# Designing a nanobody against the strands of a transthyretin-like protein

How can a binder recognize a surface that mixes charges, nonpolar side chains and exposed backbone? Polar groups give up water on burial and need new partners, while nonpolar groups need a matching shape. Our target, a transthyretin/hydroxyisourate hydrolase domain-containing protein, poses this problem at a site made mostly of β-strands.

All structures and binding changes here are predicted computationally, and none is confirmed by measurement.

Target sequence: MKLVVSVMDGTNGQPADGLSVRLEQFGLDGWRRIWKGITGEDGRSGCAVSPGEIDGFSRLTLETDRYFATLGLRPFYSHITVELSGGEPHDRQELSVVLTPHGYVVCGAG

Starting nanobody: QVQLVESGGGLVQVGGSLRLSCVVSGSTFSLSQVGWYRQAPGKRREMVADIDIDGDPEYAGSVKGRFTISRDNAKKTSYLQMNNVKPEDTGVYYCRLWSEDGYWGQGTQVTVSS

A model of the two together, with the target as the first chain:
């Protein structure tokens, strides 16, 4: 499975460059890090996950407060967390996100 | 193109030490999480150690306290220090670059002899 996040900054209409993301899986001892990434100049970050590396509930967190802080802005939300279904994975999962300090839209593709 | 080249494998005695290196050619190393995996004959490839973009490591329970993963972003290299090796550590060791396309090295053989 490929997981891709594409993020647009709604304050300036540009890709959100430098946004940290993390993928976690729920296990016996709580949430555990699977992957940590950061968006590039194209506003994208992603990872290829092998079969068996995710076998249950997972979540993706976008660290939006850090992102807006580097722009001198004070966001309403500290971060955005999307809980992913534990069902059969697609070959590719993509999230398209538009961010402002006071709102966001998250759309799945695939 | 992104290439991963493992080195440092070979024959090591039980209780001994060995250091593996993974040199990455390409432009994405500092933005990518790096992992080390191993595959013993007749077994599935398994995670051994993993280090994220912030330098925070994770280890499989079977190697915790014996192996240490590290990274040098300036040299685009990850290291796996293997101490107090056991026969069950025998296998082909692969490095992995976590990215959208996912990259794997060709592997380096580690053989632990008694």
């Amino acid at each position: 499975m490929k997981l891709v996040v594409s993020v647009m900054d709604g304050t300036n209409g540009q890709p959100a460059d430098g946004l940290s993301v993390r993928l976690e899986q729920f296990g016996l001892d709580g949430w555990r890090r699977i992957w940590k990434g950061i968006t590039g100049e194209d506003g994208r970050s992603g990872c290829a996950v092998s079969p068996g590396e995710i076998d249950g509930f997972s979540r993706l967190t976008l660290e939006t407060d850090r992102y807006f802080a580097t722009l001198g802005l004070r966001p309403f939300y500290s971060h955005i967390t999307v809980e992913l279904s534990g069902g059969e994975p697609h070959d590719r999962q993509e999230l398209s996100v538009v961010l402002t300090p006071h709102g966001y839209v998250v759309c799945g593709a695939g | 193109q992104v290439q991963l080249v493992e080195s440092g494998g070979g024959l090591v005695q039980v209780g001994g030490s060995l250091r593996l290196s993974c040199v990455v050619s390409g432009s994405t190393f500092s933005l990518s999480q790096v992992g080390w995996y191993r595959q013993a004959p007749g077994k599935r490839r398994e995670m051994v150690a993993d280090i994220d973009i912030d330098g925070d490591p994770e280890y499989a329970g079977s190697v915790k306290g014996r192996f240490t993963i590290s990274r040098d972003n300036a040299k685009k290299t990850s290291y796996l220090q293997m101490n107090n090796v056991k026969p069950e550590d025998t296998g082909v060791y692969y490095c992995r670059l976590w990215s959208e396309d996912g990259y794997w090295g060709q592997g380096t053989q580690v053989t632990v002899s008694s």

Numbering is sequential along each chain and follows no antibody scheme. All mutations are in the binder, whose binding loops are CDR1, CDR2 and CDR3. Each variant is built on and compared with the reference, the best design so far.

## 1. D52Q

The modelled interface after D52Q is far less stable. In CDR2, D52 forms salt bridges with target R33 and K36. Glutamine still touches both but offers no charge. Binder D56 and E58 gain bridges to R33, apparently without making up the loss. We keep D52.

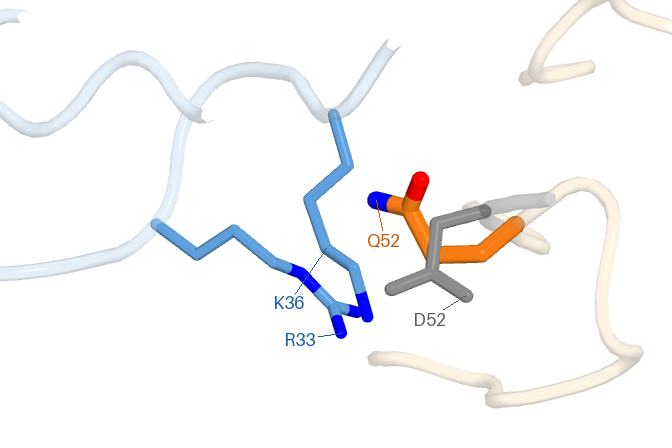
D52Q beside target R33 and K36, with the old side chain gray, the new one orange and target residues blue. The close-ups each come from a single predicted structure, whose polar contacts are dashed; the description keeps to bonds found in a majority of the models.

## 2. W98Y

The W98Y mutant is predicted to be roughly affinity-neutral. This CDR3 tryptophan rests against target I34, W35 and C47. Tyrosine loses I34 but retains the others, so a smaller aromatic ring seems sufficient. The reference is unchanged.

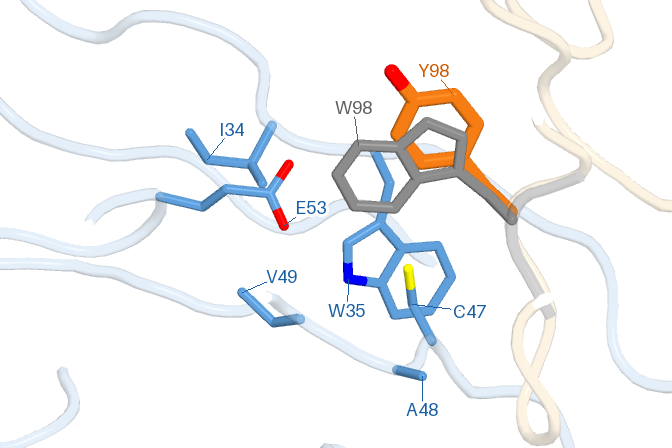
W98Y near target I34, W35 and C47.

## 3. P57G

Introduced into the binder, P57G roughly conserves predicted affinity. Proline and glycine both merely graze target R33, so this CDR2 position has little contact to lose. P57 stays.

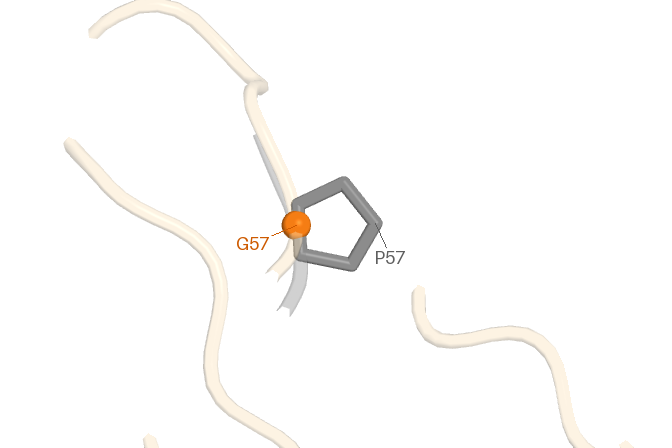
P57G, with no target residue near enough to draw.

## 4. E100P

Here we examine E100P, which leaves predicted binding about the same. In CDR3, E100 touches target V4, forms salt bridges with R44 and R92, and shares a backbone hydrogen bond with G46. Proline exchanges these polar bonds for packing across K2, V4 and G46, perhaps an even trade. The reference stands.

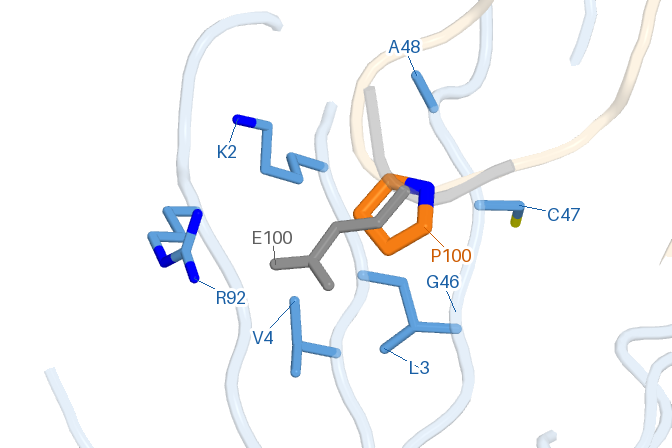
E100P near target K2, V4, G46 and R92.

## 5. E58A+S99A

After E58A+S99A, the computed interface is less stable. Binder A58 nearly loses touch with target R33, while A99 preserves the backbone hydrogen bond to target A48. Lost packing is a possible cause, but the mutations are not separated. Neither is kept.

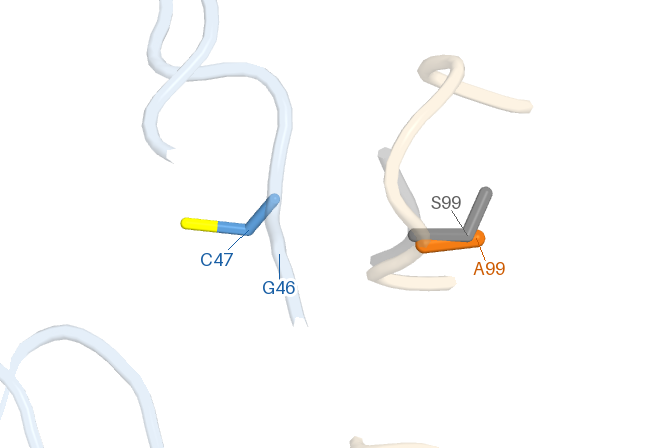
S99A near target G46 and C47.

## 6. D50E+E58Q

Prediction classes D50E+E58Q as about affinity-neutral. Despite keeping its charge, binder E50 loses the salt bridge to target R33. Binder Q58 still lies against that arginine and adds a hydrogen bond to its backbone. These effects may cancel, and the reference remains.

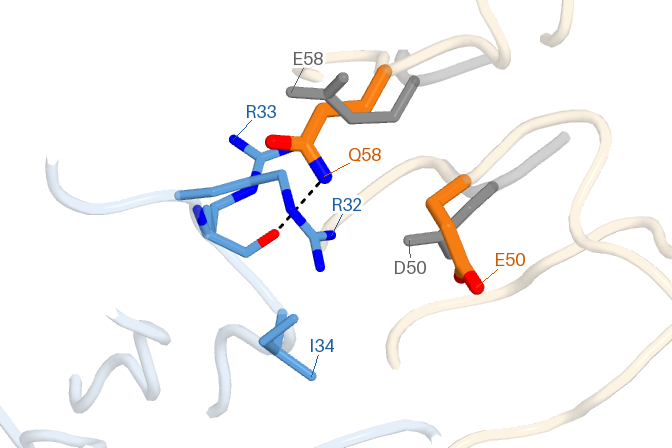
D50E+E58Q near target R32, R33 and I34.

## 7. W98L

Introducing W98L compromises predicted affinity. Leucine touches target W35 and gains a backbone hydrogen bond to it, but loses I34 and C47. Since tyrosine is tolerated, this patch probably prefers a broad aromatic face to a branched aliphatic group. We retain W98.

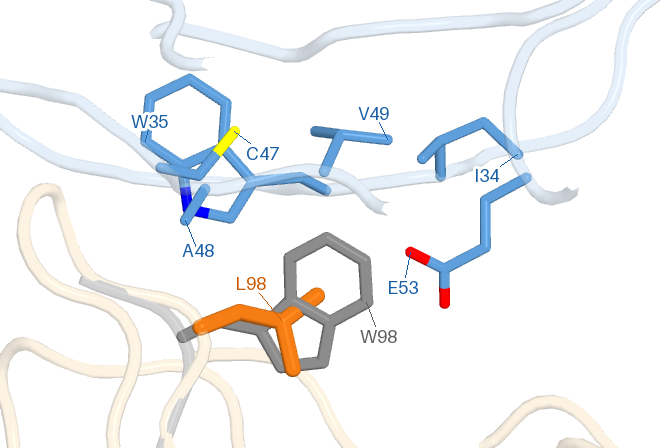
W98L near target I34, W35 and C47.

## 8. P57W

Consider P57W: computed binding is essentially unaffected. Even tryptophan only brushes target R33, although binder D56 gains a salt bridge to target K36. Together with the glycine result, this suggests that size matters little here. The mutation is not carried forward.

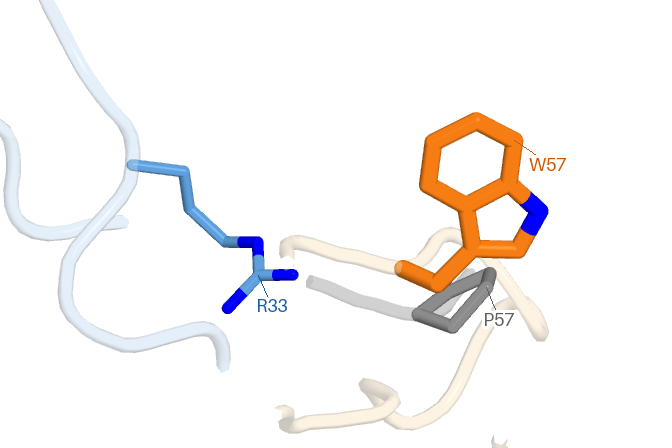
P57W beside target R33.

## 9. R96L

The interface after R96L is predicted to be much less stable. From CDR3, R96 forms a salt bridge with target E53 and hydrogen-bonds to the backbone of A48. Shorter and nonpolar, leucine makes no lasting target contact, which likely explains the large loss. R96 stays.

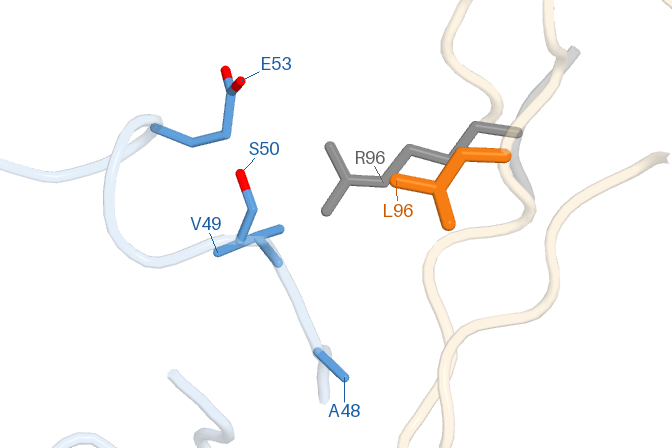
R96L near target A48 and E53.

## 10. S99T+E100P

The S99T+E100P mutant is predicted to be affinity-enhancing and becomes the reference. T99 keeps the backbone bond to target A48, P100 again trades polar bonds for packing, and binder L31 gains a backbone hydrogen bond with target I38.

E100P alone is neutral, so threonine appears to help, at least beside proline. Its β-branching may favor an extended backbone suited to strand pairing.

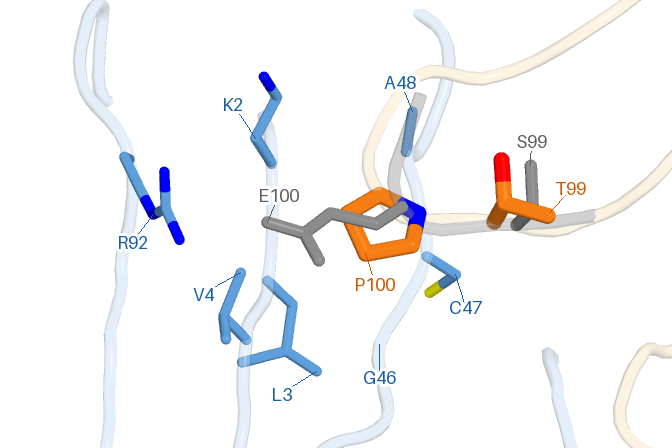
S99T+E100P near target K2, V4, G46 and A48.

## 11. P100W

Placed in this reference, P100W lowers expected affinity. Tryptophan reaches target R44 and S45, keeps V4 and G46, and leaves K2. Elsewhere, binder L31 loses target I38 and binder I53 loses target K36, suggesting that the bulky ring shifts how the nanobody sits. We keep P100.

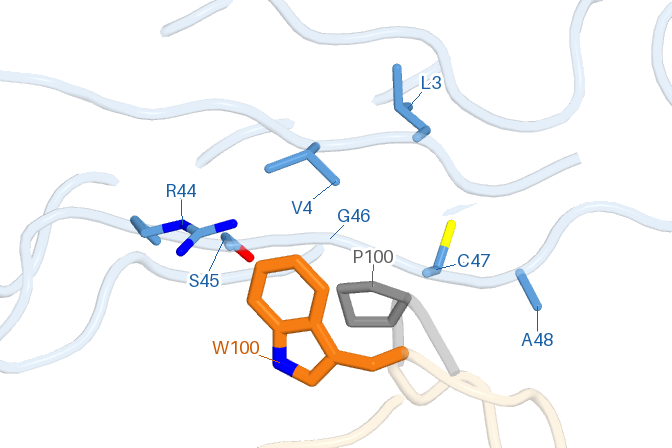
P100W near target V4, R44, S45 and G46.

## 12. G102D

Here we examine G102D, which enhances predicted binding. Glycine at this CDR3 position scarcely reaches target A48, whereas aspartate settles against it. No salt bridge appears, so added packing or a more restrained loop may be responsible. D102 joins the reference.

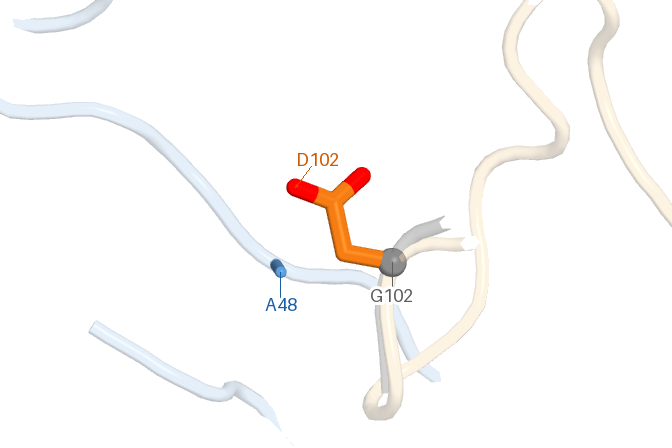
G102D beside target A48.

## 13. D102E

After D102E, the modelled interface is less stable. Both acids lie against target A48, so the contacts do not explain the difference. The longer glutamate may cost more to immobilize. D102 is retained.

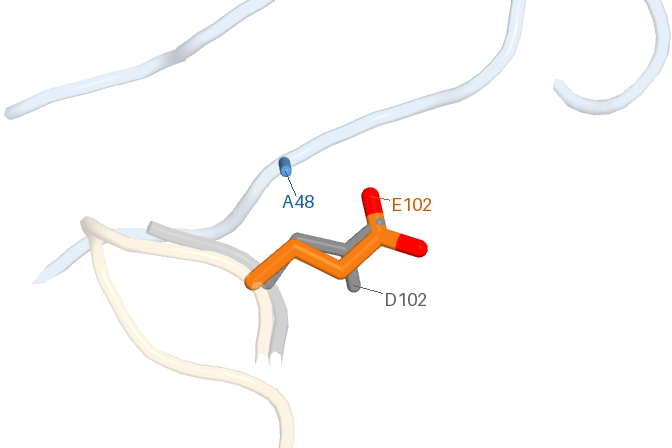
D102E beside target A48.

## 14. S30W+I53F

Prediction classes S30W+I53F as affinity-reducing. In CDR1, W30 loses serine's marginal contact with target I38. In CDR2, F53 covers target K36, G37 and I38, as isoleucine does. Hydrogen bonds from binder L31 to target I38 and from binder Q33 to target R33 disappear. Bulk at either position could disturb the fit, and both mutations are dropped.

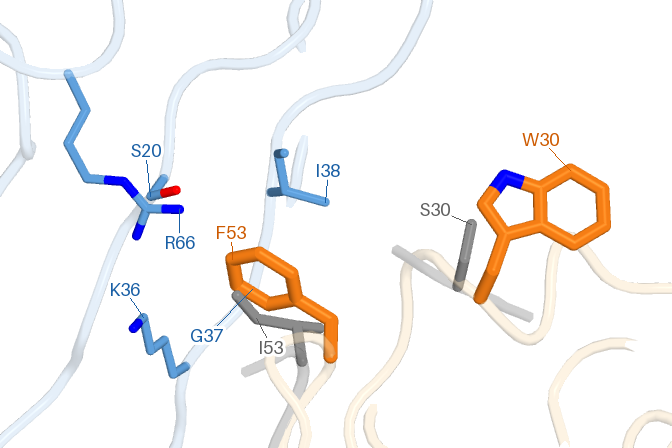
S30W+I53F near target K36, G37 and I38.

## 15. I53P

Introduced into the binder, I53P improves predicted affinity and enters the reference. Proline covers the same target stretch, K36 to I38. Binder Q33 loses its hydrogen bond to target R33, and binder D54 approaches the like-charged target E63, so the contacts offer no clear reason for the gain. Proline may hold CDR2 in a suitable shape.

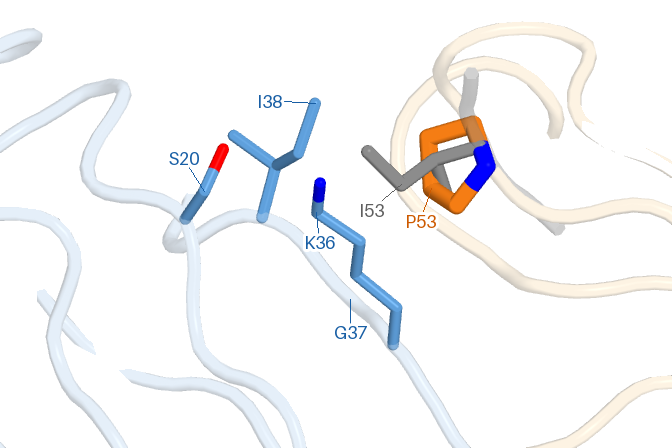
I53P near target K36, G37 and I38.

## 16. I51D

Consider I51D: computed binding is diminished. Binder I51 only skims target R33, and aspartate has no persistent target partner. Binder D54 gains a hydrogen bond to target S20, but replacing a hydrophobic residue with a charge may unsettle the base of CDR2. I51 stays.

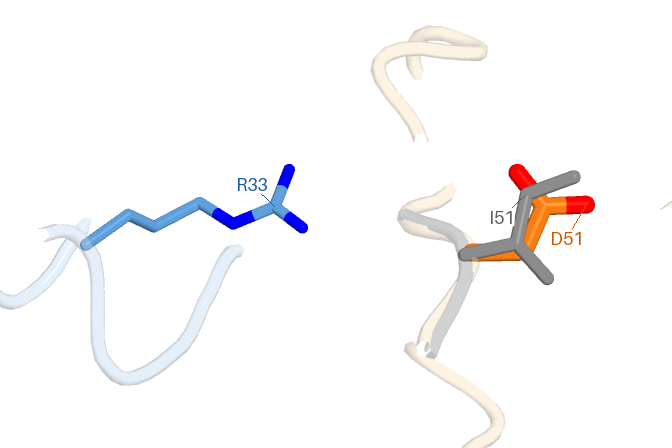
I51D near target R33.

## 17. D101S

The modelled interface after D101S is about as stable as before. Serine gives up the salt bridge from CDR3 to target K2. That ion pair may barely repay the cost of shedding water. The reference keeps D101.

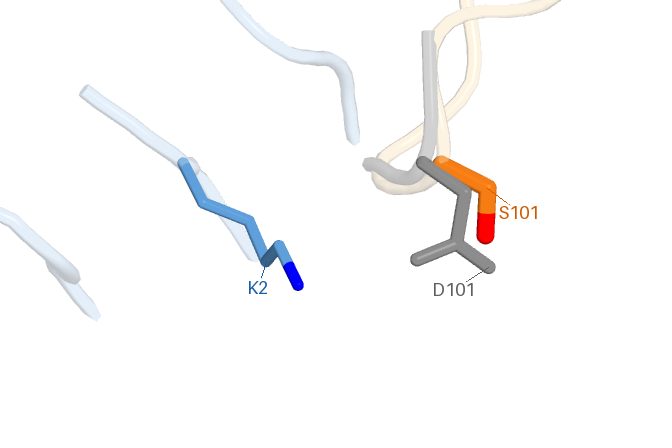
D101S near target K2.

## 18. L31V

The L31V mutant is computed to be roughly affinity-neutral. Valine preserves both CDR1's packing against target I38 and the backbone hydrogen bond to it, so leucine's extra length seems dispensable. The reference is unchanged.

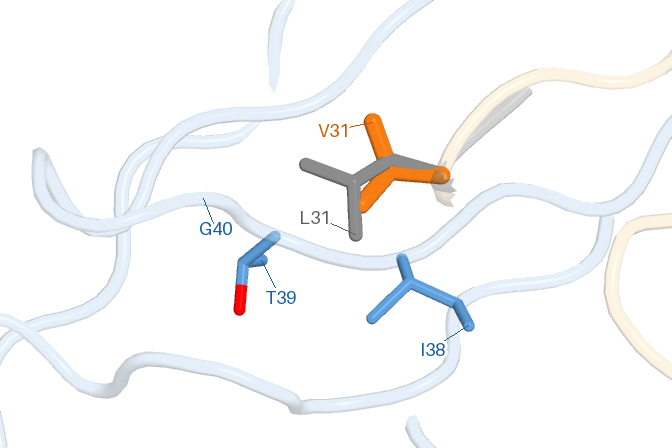
L31V near target I38, T39 and G40.

## What this target wants from a binder

The best design carries I53P+S99T+E100P+G102D. It is predicted to bind far better than the starting nanobody, and its interface is modelled with confidence.

Final sequence: QVQLVESGGGLVQVGGSLRLSCVVSGSTFSLSQVGWYRQAPGKRREMVADIDPDGDPEYAGSVKGRFTISRDNAKKTSYLQMNNVKPEDTGVYYCRLWTPDDYWGQGTQVTVSS

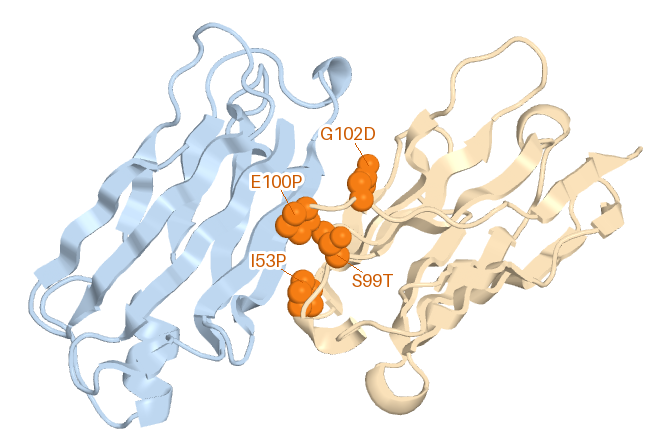
The final complex, with the target pale blue, the binder pale orange and side chains that differ from the start as orange spheres.

The predictions most strongly favor well-placed charges: binder D52 beside target R33 and K36, and binder R96 reaching target E53 and the A48 backbone. They also favor an aromatic residue at binder position 98, against target W35. Salt bridges are unequal, since those from binder positions 100 and 101 can go at little predicted cost.

Along the target's strands, the models prefer compact binder residues: P53 against K36 to I38, T99 together with P100 by A48, G46 and V4, and D102 against A48. Binder position 31 accepts leucine or valine, and position 57 tolerates very different sizes.

The predictions argue against removing the charge at binder position 52 or 96, and against leucine at 98, tryptophan at 100, glutamate at 102 and aspartate at 51. They also disfavor the pairs E58A+S99A and S30W+I53F.